# Reading a nanobody interface on a bacterial UPF0102 protein, one replacement at a time

## The surface the binder covers

The target is the UPF0102 protein ENI92_00230, from Bacteria. The binder, a nanobody, covers a patch built largely from strands, where oily side chains sit among charged ones. A helix adds leucines, and nearby loops add glycine, prolines and acidic residues. Three binder loops, CDR1, CDR2 and CDR3, meet this patch.

Structures and outcomes here are all computed, not measured, so read every effect on binding as a prediction.

Target sequence: MEHRRPGGRPGGPPETEVKDPRRDIGKRGERLAERYLKRRGLRTVERNLRRRSGEIDLLMQDGEELVVVEVRTLTREGGIDASHRIPSGMRRHVARVARELLAGLDDPPPPVRFDVCIVLLEPKPRVTHIPDAFRVDKL

Starting binder sequence: QVQLVESGGGLVQPGGSLRLSCAASRSTGTIFVMGWYRQAPGKERESVASHSIFGNIEYADSVKGRFTISRDNAKNTVYLQMNSLKPEDTAVYYCTTRALGGPDDSWGQGTQVTVSS

Here is the predicted structure of the unmutated complex.
């Protein structure tokens, strides 16, 4: 995976984040998914949780379950919607991050569920929630 | 089942500071979110600040830059440092906690904060 490592830049104008249109689309998708899930009774624990092993888009709770939510944002409906397929690498990535989070808790780990939300932005925002989209053995 | 012990409220002049604290009793289950709500007379209760066990912090827009929430996970304790207090910050401040299960969050009894000349 390629990532950017901009060099350090001391001084200059006020901290203005450089905007990336794809990052903004992803953040809008995440906010829409979060709002959708809140209306259905889930409650946010963490947004964009970063750990050494990776990142989780949304961490929420649903009753006694901790819910890891991966958000996939599409700008337009049309074309082939292959986003329902979960790559095997994503399962391993999310499992690794989840194990890291649970190891930091003192009490017996809560049950964990893995959901996917597909967010279509155009022609108007629509969220498809896929609860329990995949399983991770031996958390 | 979580018991909350709040402290730190009081009367202060505009521009002053107060520090609230809230200790949660040890209970079964993890406390994922701790935070503060407030309710002024005749107004609806509003969220002030929250702190997740994983480090996420949120503030109401009206208190950003003036209030700082911090959390000690080992002690199940949350703190609210309130600086540059204004008369509109006058309210009863409630500590809240959220764990798995149950229909409602746990709430403290509240502590009065009064900002007045």
């Amino acid at each position: 995976m390629e990532h950017r490592r901009p060099g350090g830049r001391p001084g200059g104008p006020p901290e203005t984040e450089v905007k990336d249109p794809r990052r903004d689309i992803g953040k809008r998708g995440e906010r829409l998914a979060e709002r959708y899930l809140k209306r259905r009774g889930l409650r946010t624990v963490e947004r964009n949780l970063r750990r050494r092993s990776g990142e989780i888009d949304l961490l929420m709770q649903d009753g006694e379950e901790l819910v890891v939510v991966e958000v996939r944002t599409l700008t337009r409906e049309g074309g082939i919607d292959a986003s329902h397929r979960i790559p095997s690498g994503m399962r391993r990535h999310v499992a690794r991050v989840a194990r890291e989070l649970l190891a930091g808790l003192d009490d017996p780990p809560p049950p964990v569920r893995f959901d996917v939300c597909i967010v279509l932005l155009e022609p108007k925002p629509r969220v498809t929630h896929i609860p329990d989209a995949f399983r991770v053995d031996k958390l | 089942q979580v018991q909350l012990v709040e402290s730190g409220g009081g009367l202060v002049q505009p521009g002053g500071s107060l520090r609230l604290s809230c200790a949660a009793s040890r209970s079964t289950g993890t406390i994922f979110v701790m935070g503060w709500y407030r309710q002024a007379p005749g107004k609806e209760r509003e969220s002030v600040a929250s702190h997740s066990i994983f480090g996420n912090i949120e503030y109401a827009d009206s208190v950003k830059g003036r209030f700082t929430i911090s959390r000690d996970n080992a002690k199940n304790t949350v703190y609210l440092q309130m600086n540059s207090l204004k008369p509109e910050d006058t309210a009863v401040y409630y500590c809240t906690t959220r764990a798995l299960g149950g229909p409602d969050d746990s709430w403290g009894q509240g502590t009065q904060v009064t900002v007045s000349s």

Numbering runs sequentially along each chain, not by an antibody scheme. Each step tests one or more replacements on the template, the best design so far. The starting binder is the first template.

## CDR3 and CDR2 along the strands

Q: Step 1 is Gly101Ser, in CDR3. The binder's Gly101 shares a backbone-to-backbone hydrogen bond with target Gly63. So if I introduce Gly101Ser, does predicted binding go down?

A: Yes, it drops, and the template stays as it is. The model finds no reliable placement for the variant, so there are no new contacts to read. Perhaps even a small side chain is unwelcome where glycine has none.

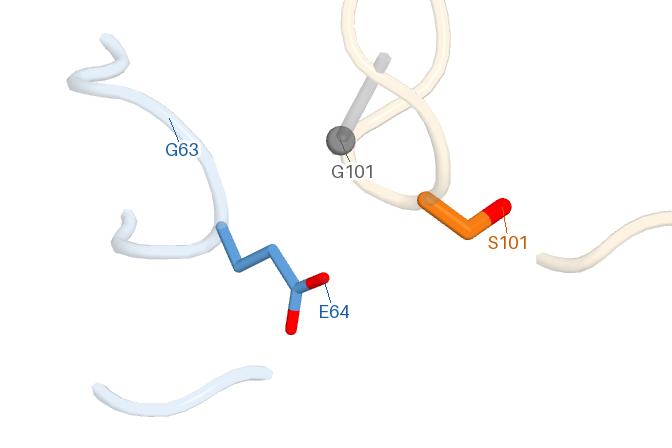
Close-up of Gly101Ser laid onto the earlier design's pose, with the old side chain gray, the new one orange, and target residues Gly63 and Glu64 blue. In every panel, a dashed line is a polar contact in that particular model; the text goes by what most predictions agree on, which may be fewer bonds.

Q: Step 2 is Ser52Asp, in CDR2. Ser52 rests against target Val45 and hydrogen-bonds to target Glu46. Verdict on Ser52Asp, as predicted?

A: Detrimental, by a wide margin; the template is kept. The predicted complex loses its definition. A likely reason is charge: aspartate brings a negative group close to Glu46, which is also negative.

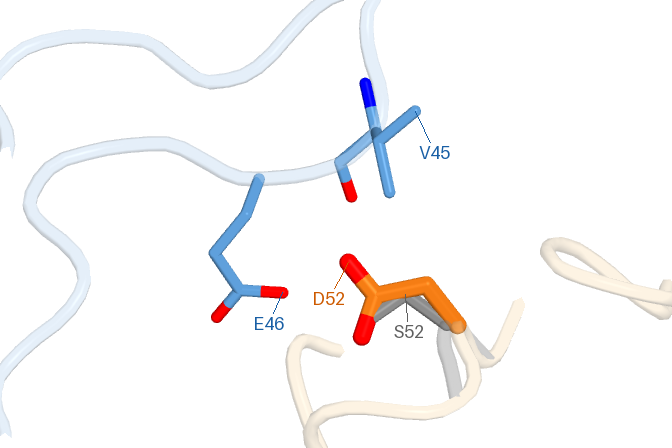
Close-up of Ser52Asp laid onto the earlier design's pose, with target residues Val45 and Glu46.

Q: Step 3 combines Gly29Ala in CDR1, Phe54Leu in CDR2 and Gly101Leu in CDR3. Gly29 has no steady contact. Phe54 lies against target Val45, Leu49, Leu59, Leu101 and Leu105, and its backbone hydrogen-bonds to Arg51. Gly101 holds its bond to Gly63. Is the predicted binding of the binder to the target lower or higher after these three?

A: Lower, and by a lot, so none is carried forward. No trustworthy pose emerges. The loss of an aromatic ring from an oily pocket could contribute, but three replacements made together cannot be told apart.

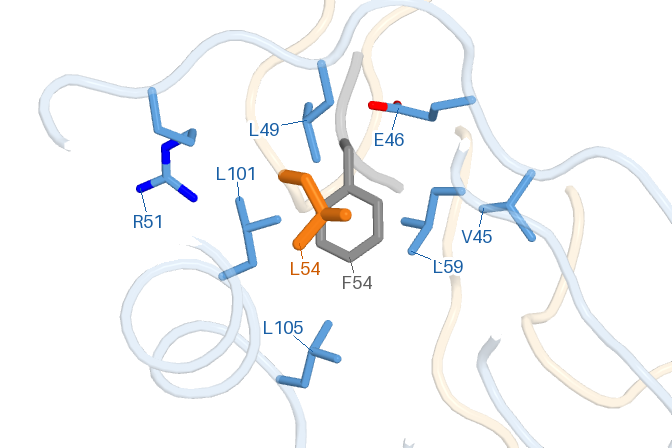
Close-up of Phe54Leu from step 3, with target residues Val45, Glu46, Leu49, Arg51, Leu59, Leu101 and Leu105.

## Position 100 and the residues around it

Q: Step 4 is Leu100Arg, in CDR3. Leu100 touches target Gln61, Glu64, Glu65 and Pro110. So if I introduce Leu100Arg, does predicted binding go down?

A: No, it goes up, by a large margin, and Leu100Arg joins the template. Arg100 forms a salt bridge with target Glu64, its side chain hydrogen-bonds to the backbone of Pro108, and it still touches Pro110. The pose shifts too, and binder Phe32 now also reaches Gln61 and Pro110. A positive side chain plausibly suits this acidic stretch better than an oily one.

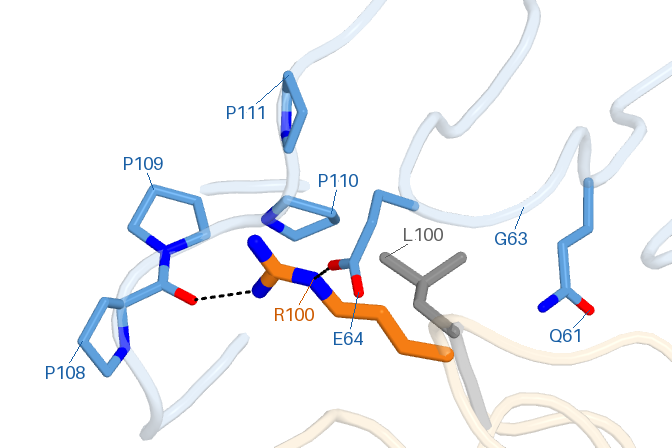
Close-up of Leu100Arg, with target residues Gln61, Gly63, Glu64, Pro108, Pro109, Pro110 and Pro111.

Q: Step 5 is Phe32Leu, in CDR1. In the new template, Phe32 rests on target Val45, Gln61, Leu66 and Pro110. Verdict on Phe32Leu, as predicted?

A: Detrimental; the template keeps Phe32. Leu32 still meets Gln61 and Leu66 but no longer Val45 or Pro110. The smaller, non-aromatic side chain probably covers less of the surface.

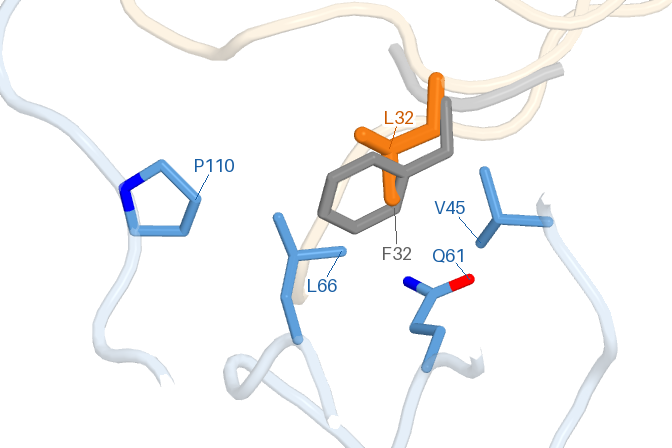
Close-up of Phe32Leu, with target residues Val45, Gln61, Leu66 and Pro110.

Q: Step 6 is Val33Tyr, also in CDR1. Val33 only grazes target Thr44. Is the predicted binding of the binder to the target lower or higher after Val33Tyr?

A: Much lower, so Val33 remains. The variant's pose cannot be trusted. Tyrosine is far bulkier than valine, and the likely problem is a lack of room for it.

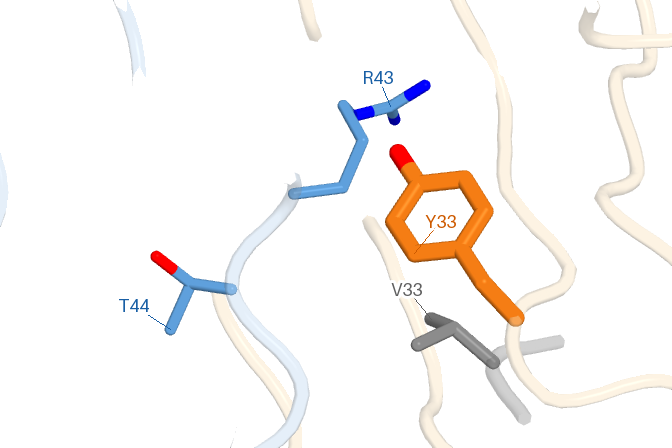
Close-up of Val33Tyr, with target residues Arg43 and Thr44.

Q: Step 7 is Asp105Glu, in CDR3. Asp105 makes a salt bridge with target Arg43. So if I introduce Asp105Glu, does predicted binding go down?

A: No, it holds about steady, and the template does not change. Glu105 keeps the salt bridge with Arg43, as expected from a side chain of the same charge. The bridge between Arg100 and Glu64 disappears, yet the overall prediction barely moves.

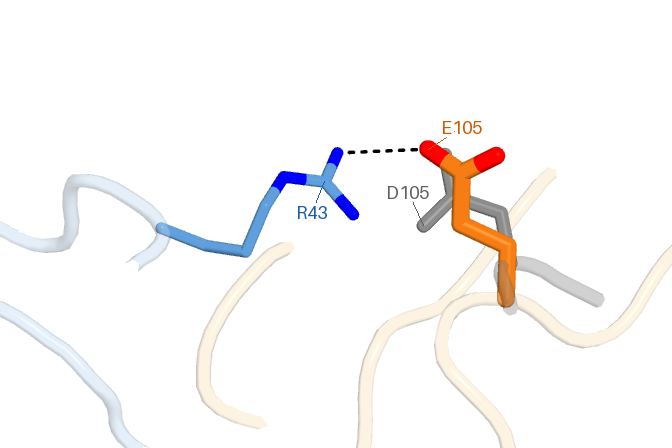
Close-up of Asp105Glu, with target residue Arg43.

Q: Step 8 is Ser50Asn, in CDR2. Ser50 has no steady contact with the target. Verdict on Ser50Asn, as predicted?

A: Neutral, and Ser50 stays. Asn50 makes no steady contact either, so one polar residue replacing another here probably has little to act on.

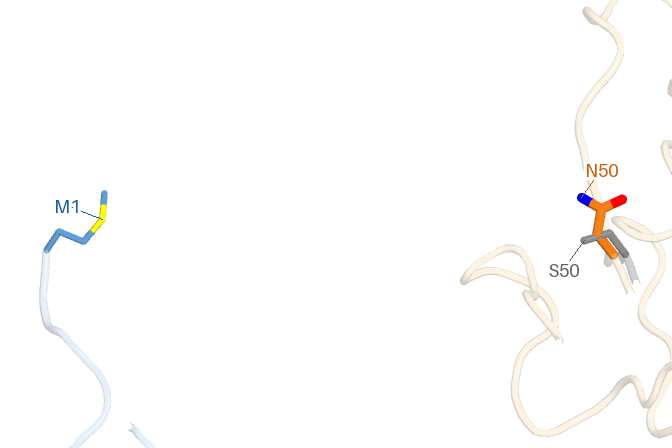
Close-up of Ser50Asn, with target residue Met1.

## The phenylalanines and the loop tips

Q: Step 9 is Phe54Leu by itself. Phe54 now lies against target Val45, Glu46, Leu59, Leu66, Leu101 and Leu105, with its backbone still bonded to Arg51. Is the predicted binding of the binder to the target lower or higher after Phe54Leu?

A: Far lower; Phe54 is retained. The modelled interface is no longer well defined. Leucine is oily too, so the missing size and aromatic ring are the likelier cause.

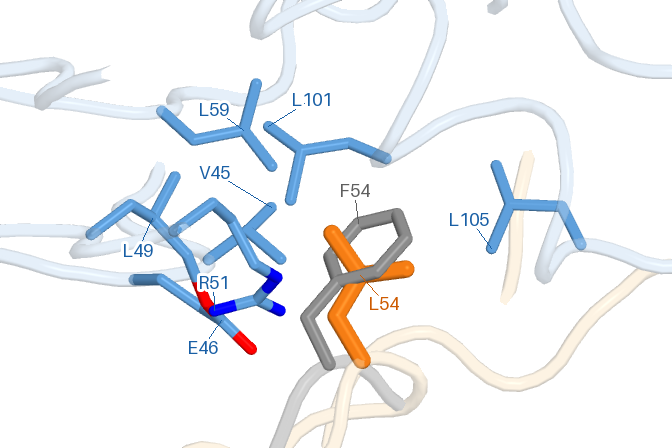
Close-up of Phe54Leu from step 9, with target residues Val45, Glu46, Leu49, Arg51, Leu59, Leu101 and Leu105.

Q: Step 10 combines Gly29Ser, Phe32Leu and Arg100Leu. Gly29 lightly brushes target Asp107, Phe32 has its four contacts, and Arg100 has its salt bridge with Glu64. So if I introduce all three, does predicted binding go down?

A: No, it stays about level, and the template is unchanged. Leu32 keeps Gln61 and Leu66, while Leu100 spreads over Gln61, Glu64, Glu65, Leu66 and Pro110. Those oily contacts may offset the lost charge pairing, but the separate effects cannot be untangled.

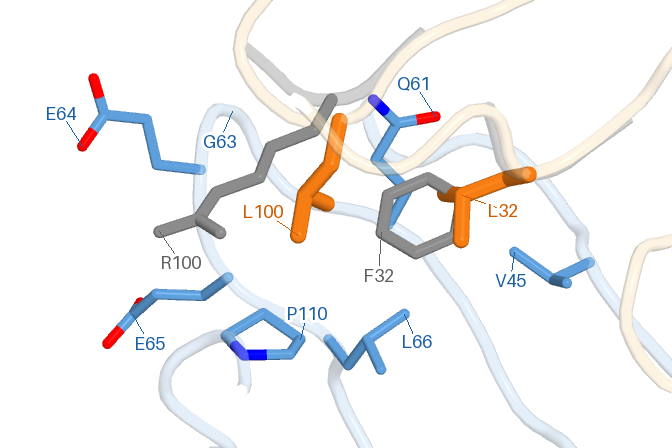
Close-up of Arg100Leu and Phe32Leu, with target residues Val45, Gln61, Gly63, Glu64, Glu65, Leu66 and Pro110.

Q: Step 11 combines Gly29Lys, Phe32Val and Pro103Ala. Gly29 and Phe32 have the contacts just described, and the backbone of Pro103 in CDR3 hydrogen-bonds to target Arg43. Verdict on the trio, as predicted?

A: Detrimental, strongly so; all three are dropped. No dependable pose survives. Valine is much smaller than phenylalanine, which may matter, though the blame cannot be divided.

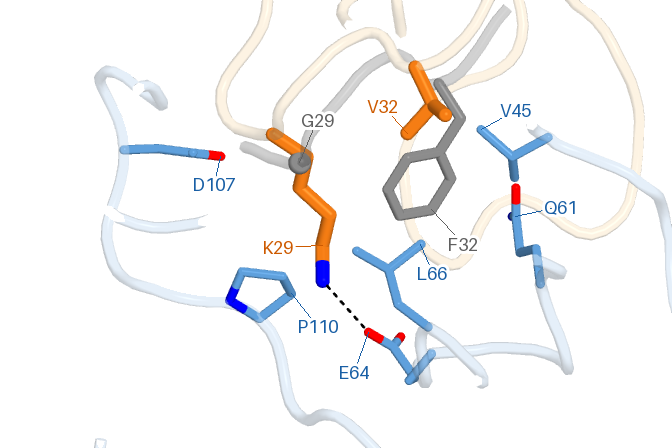
Close-up of Phe32Val and Gly29Lys, with target residues Val45, Gln61, Glu64, Leu66, Asp107 and Pro110.

Q: Step 12 combines Phe32Lys, Ile53Phe and Phe54Lys. Phe32 and Phe54 hold their oily contacts, and Ile53 in CDR2 rests on target Leu105. Is the predicted binding of the binder to the target lower or higher after this set?

A: Much lower, and the template stands. The model cannot place the variant with confidence. Two charged lysines replacing aromatics on an oily surface are a plausible cause, though Ile53Phe came with them.

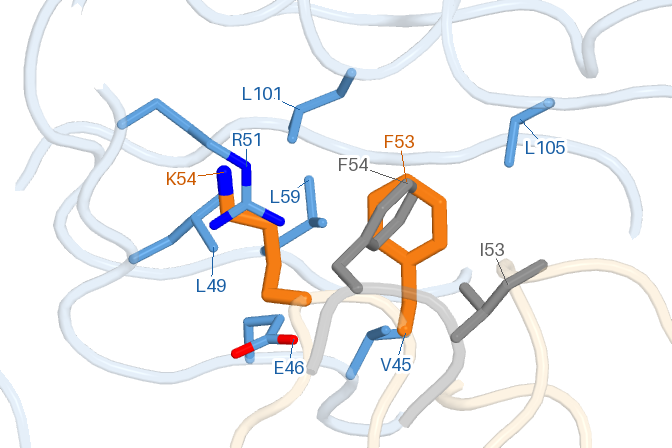
Close-up of Phe54Lys and Ile53Phe laid onto the earlier design's pose, with target residues Val45, Glu46, Leu49, Arg51, Leu59, Leu101 and Leu105.

Q: Step 13 combines Phe32Met, Ala99Gly and Arg100Tyr. Phe32 and Arg100 have their familiar contacts, and the backbone of Ala99 in CDR3 hydrogen-bonds to target Gln61. So if I introduce these together, does predicted binding go down?

A: Yes, it drops, and none is kept. Met32 makes only light contact, Tyr100 touches Pro110 without a salt bridge, and Gly99 keeps its backbone bond. Phe54 also loses its bond to Arg51. Weaker contact at 32 and lost charge at 100 may both count.

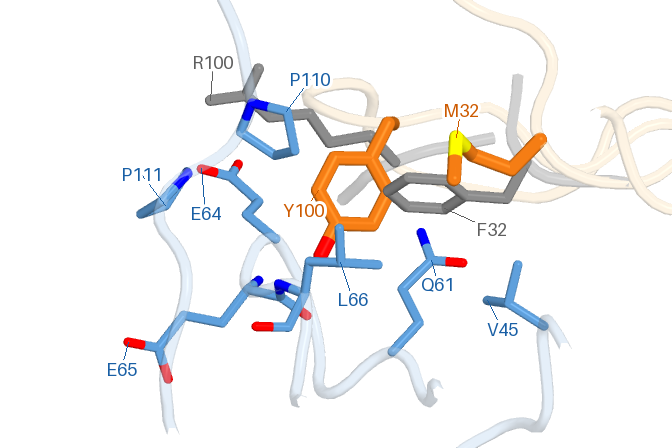
Close-up of Arg100Tyr and Phe32Met, with target residues Val45, Gln61, Glu64, Glu65, Leu66, Pro110 and Pro111.

## Positions 56, 102 and 99

Q: Step 14 is Asn56Leu, in CDR2. Asn56 lies against target Glu46, and its backbone hydrogen-bonds to the same residue. Verdict on Asn56Leu, as predicted?

A: Beneficial, and Leu56 enters the template. The listed contacts are the same before and after, so they do not explain the gain.

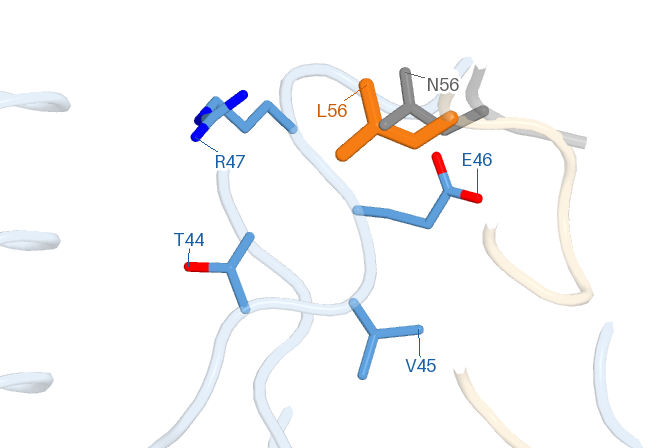
Close-up of Asn56Leu, with target residues Thr44, Val45, Glu46 and Arg47.

Q: Step 15 combines Gly29Ser, Phe32Leu and Gly102Tyr. Gly29 and Gly102 (CDR3) have no steady contact, while Phe32 touches Val45, Gln61, Leu66 and Pro110. Is the predicted binding of the binder to the target lower or higher after these three?

A: Higher, and all three are carried forward. Leu32 now meets only Val45, but the backbone of Tyr102 bonds to Gln61, and binder Thr30 gains hydrogen bonds to target Asp106. These new polar contacts may outweigh the losses around Phe54 and Ile53; no single replacement can claim the gain.

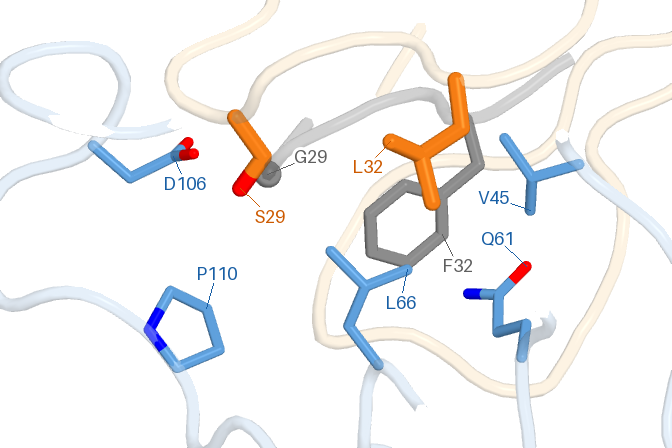
Close-up of Phe32Leu and Gly29Ser, with target residues Val45, Gln61, Leu66, Asp106 and Pro110.

Q: Step 16 is Ala99Leu. The backbone of Ala99 hydrogen-bonds to target Gln61. So if I introduce Ala99Leu, does predicted binding go down?

A: No, it holds about steady, and Ala99 stays. Leu99 keeps the same bond, which comes from the backbone, so the side chain probably matters little.

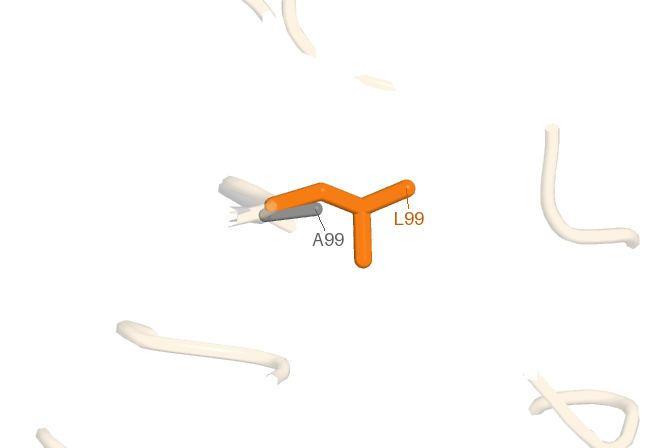
Close-up of Ala99Leu, where no target residue is close enough to be drawn.

## The best design

The overall best is the template left by step 15. It carries Gly29Ser, Phe32Leu, Asn56Leu, Leu100Arg and Gly102Tyr, and is predicted to bind far better than the starting binder. In its model, Arg100 pairs with target Asp106.

Final binder sequence: QVQLVESGGGLVQPGGSLRLSCAASRSTSTILVMGWYRQAPGKERESVASHSIFGLIEYADSVKGRFTISRDNAKNTVYLQMNSLKPEDTAVYYCTTRARGYPDDSWGQGTQVTVSS

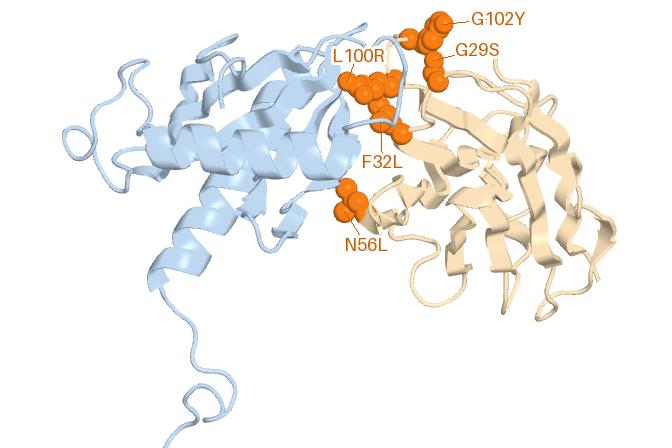
The whole final complex, target pale blue and binder pale orange, with the side chains that differ from the start as orange spheres.

## What this target wants from a binder

The predictions favor a large aromatic at position 54, set against the target's leucines: leucine alone fails there, and lysine appears only in a failing set. Position 52 favors a small polar serine, and a negative charge beside Glu46 is best avoided. Position 33 favors compact valine over tyrosine, and position 101 favors glycine.

At position 100, arginine suits the acidic surroundings and clearly beats leucine in the direct swap, though leucine holds level in one combination. Position 32 depends on context: phenylalanine beats leucine alone, yet leucine belongs to the best design alongside Ser29 and Tyr102. Leucine at 56 is favored for reasons the contacts do not show.

An acidic residue at 105 answers Arg43, and aspartate and glutamate serve about equally. Positions 50 and 99 tolerate the single changes tried. Glu58, paired with target Arg47, and Arg98, bonded to the backbone of Thr44, were never varied, so their importance is only suggested by their contacts.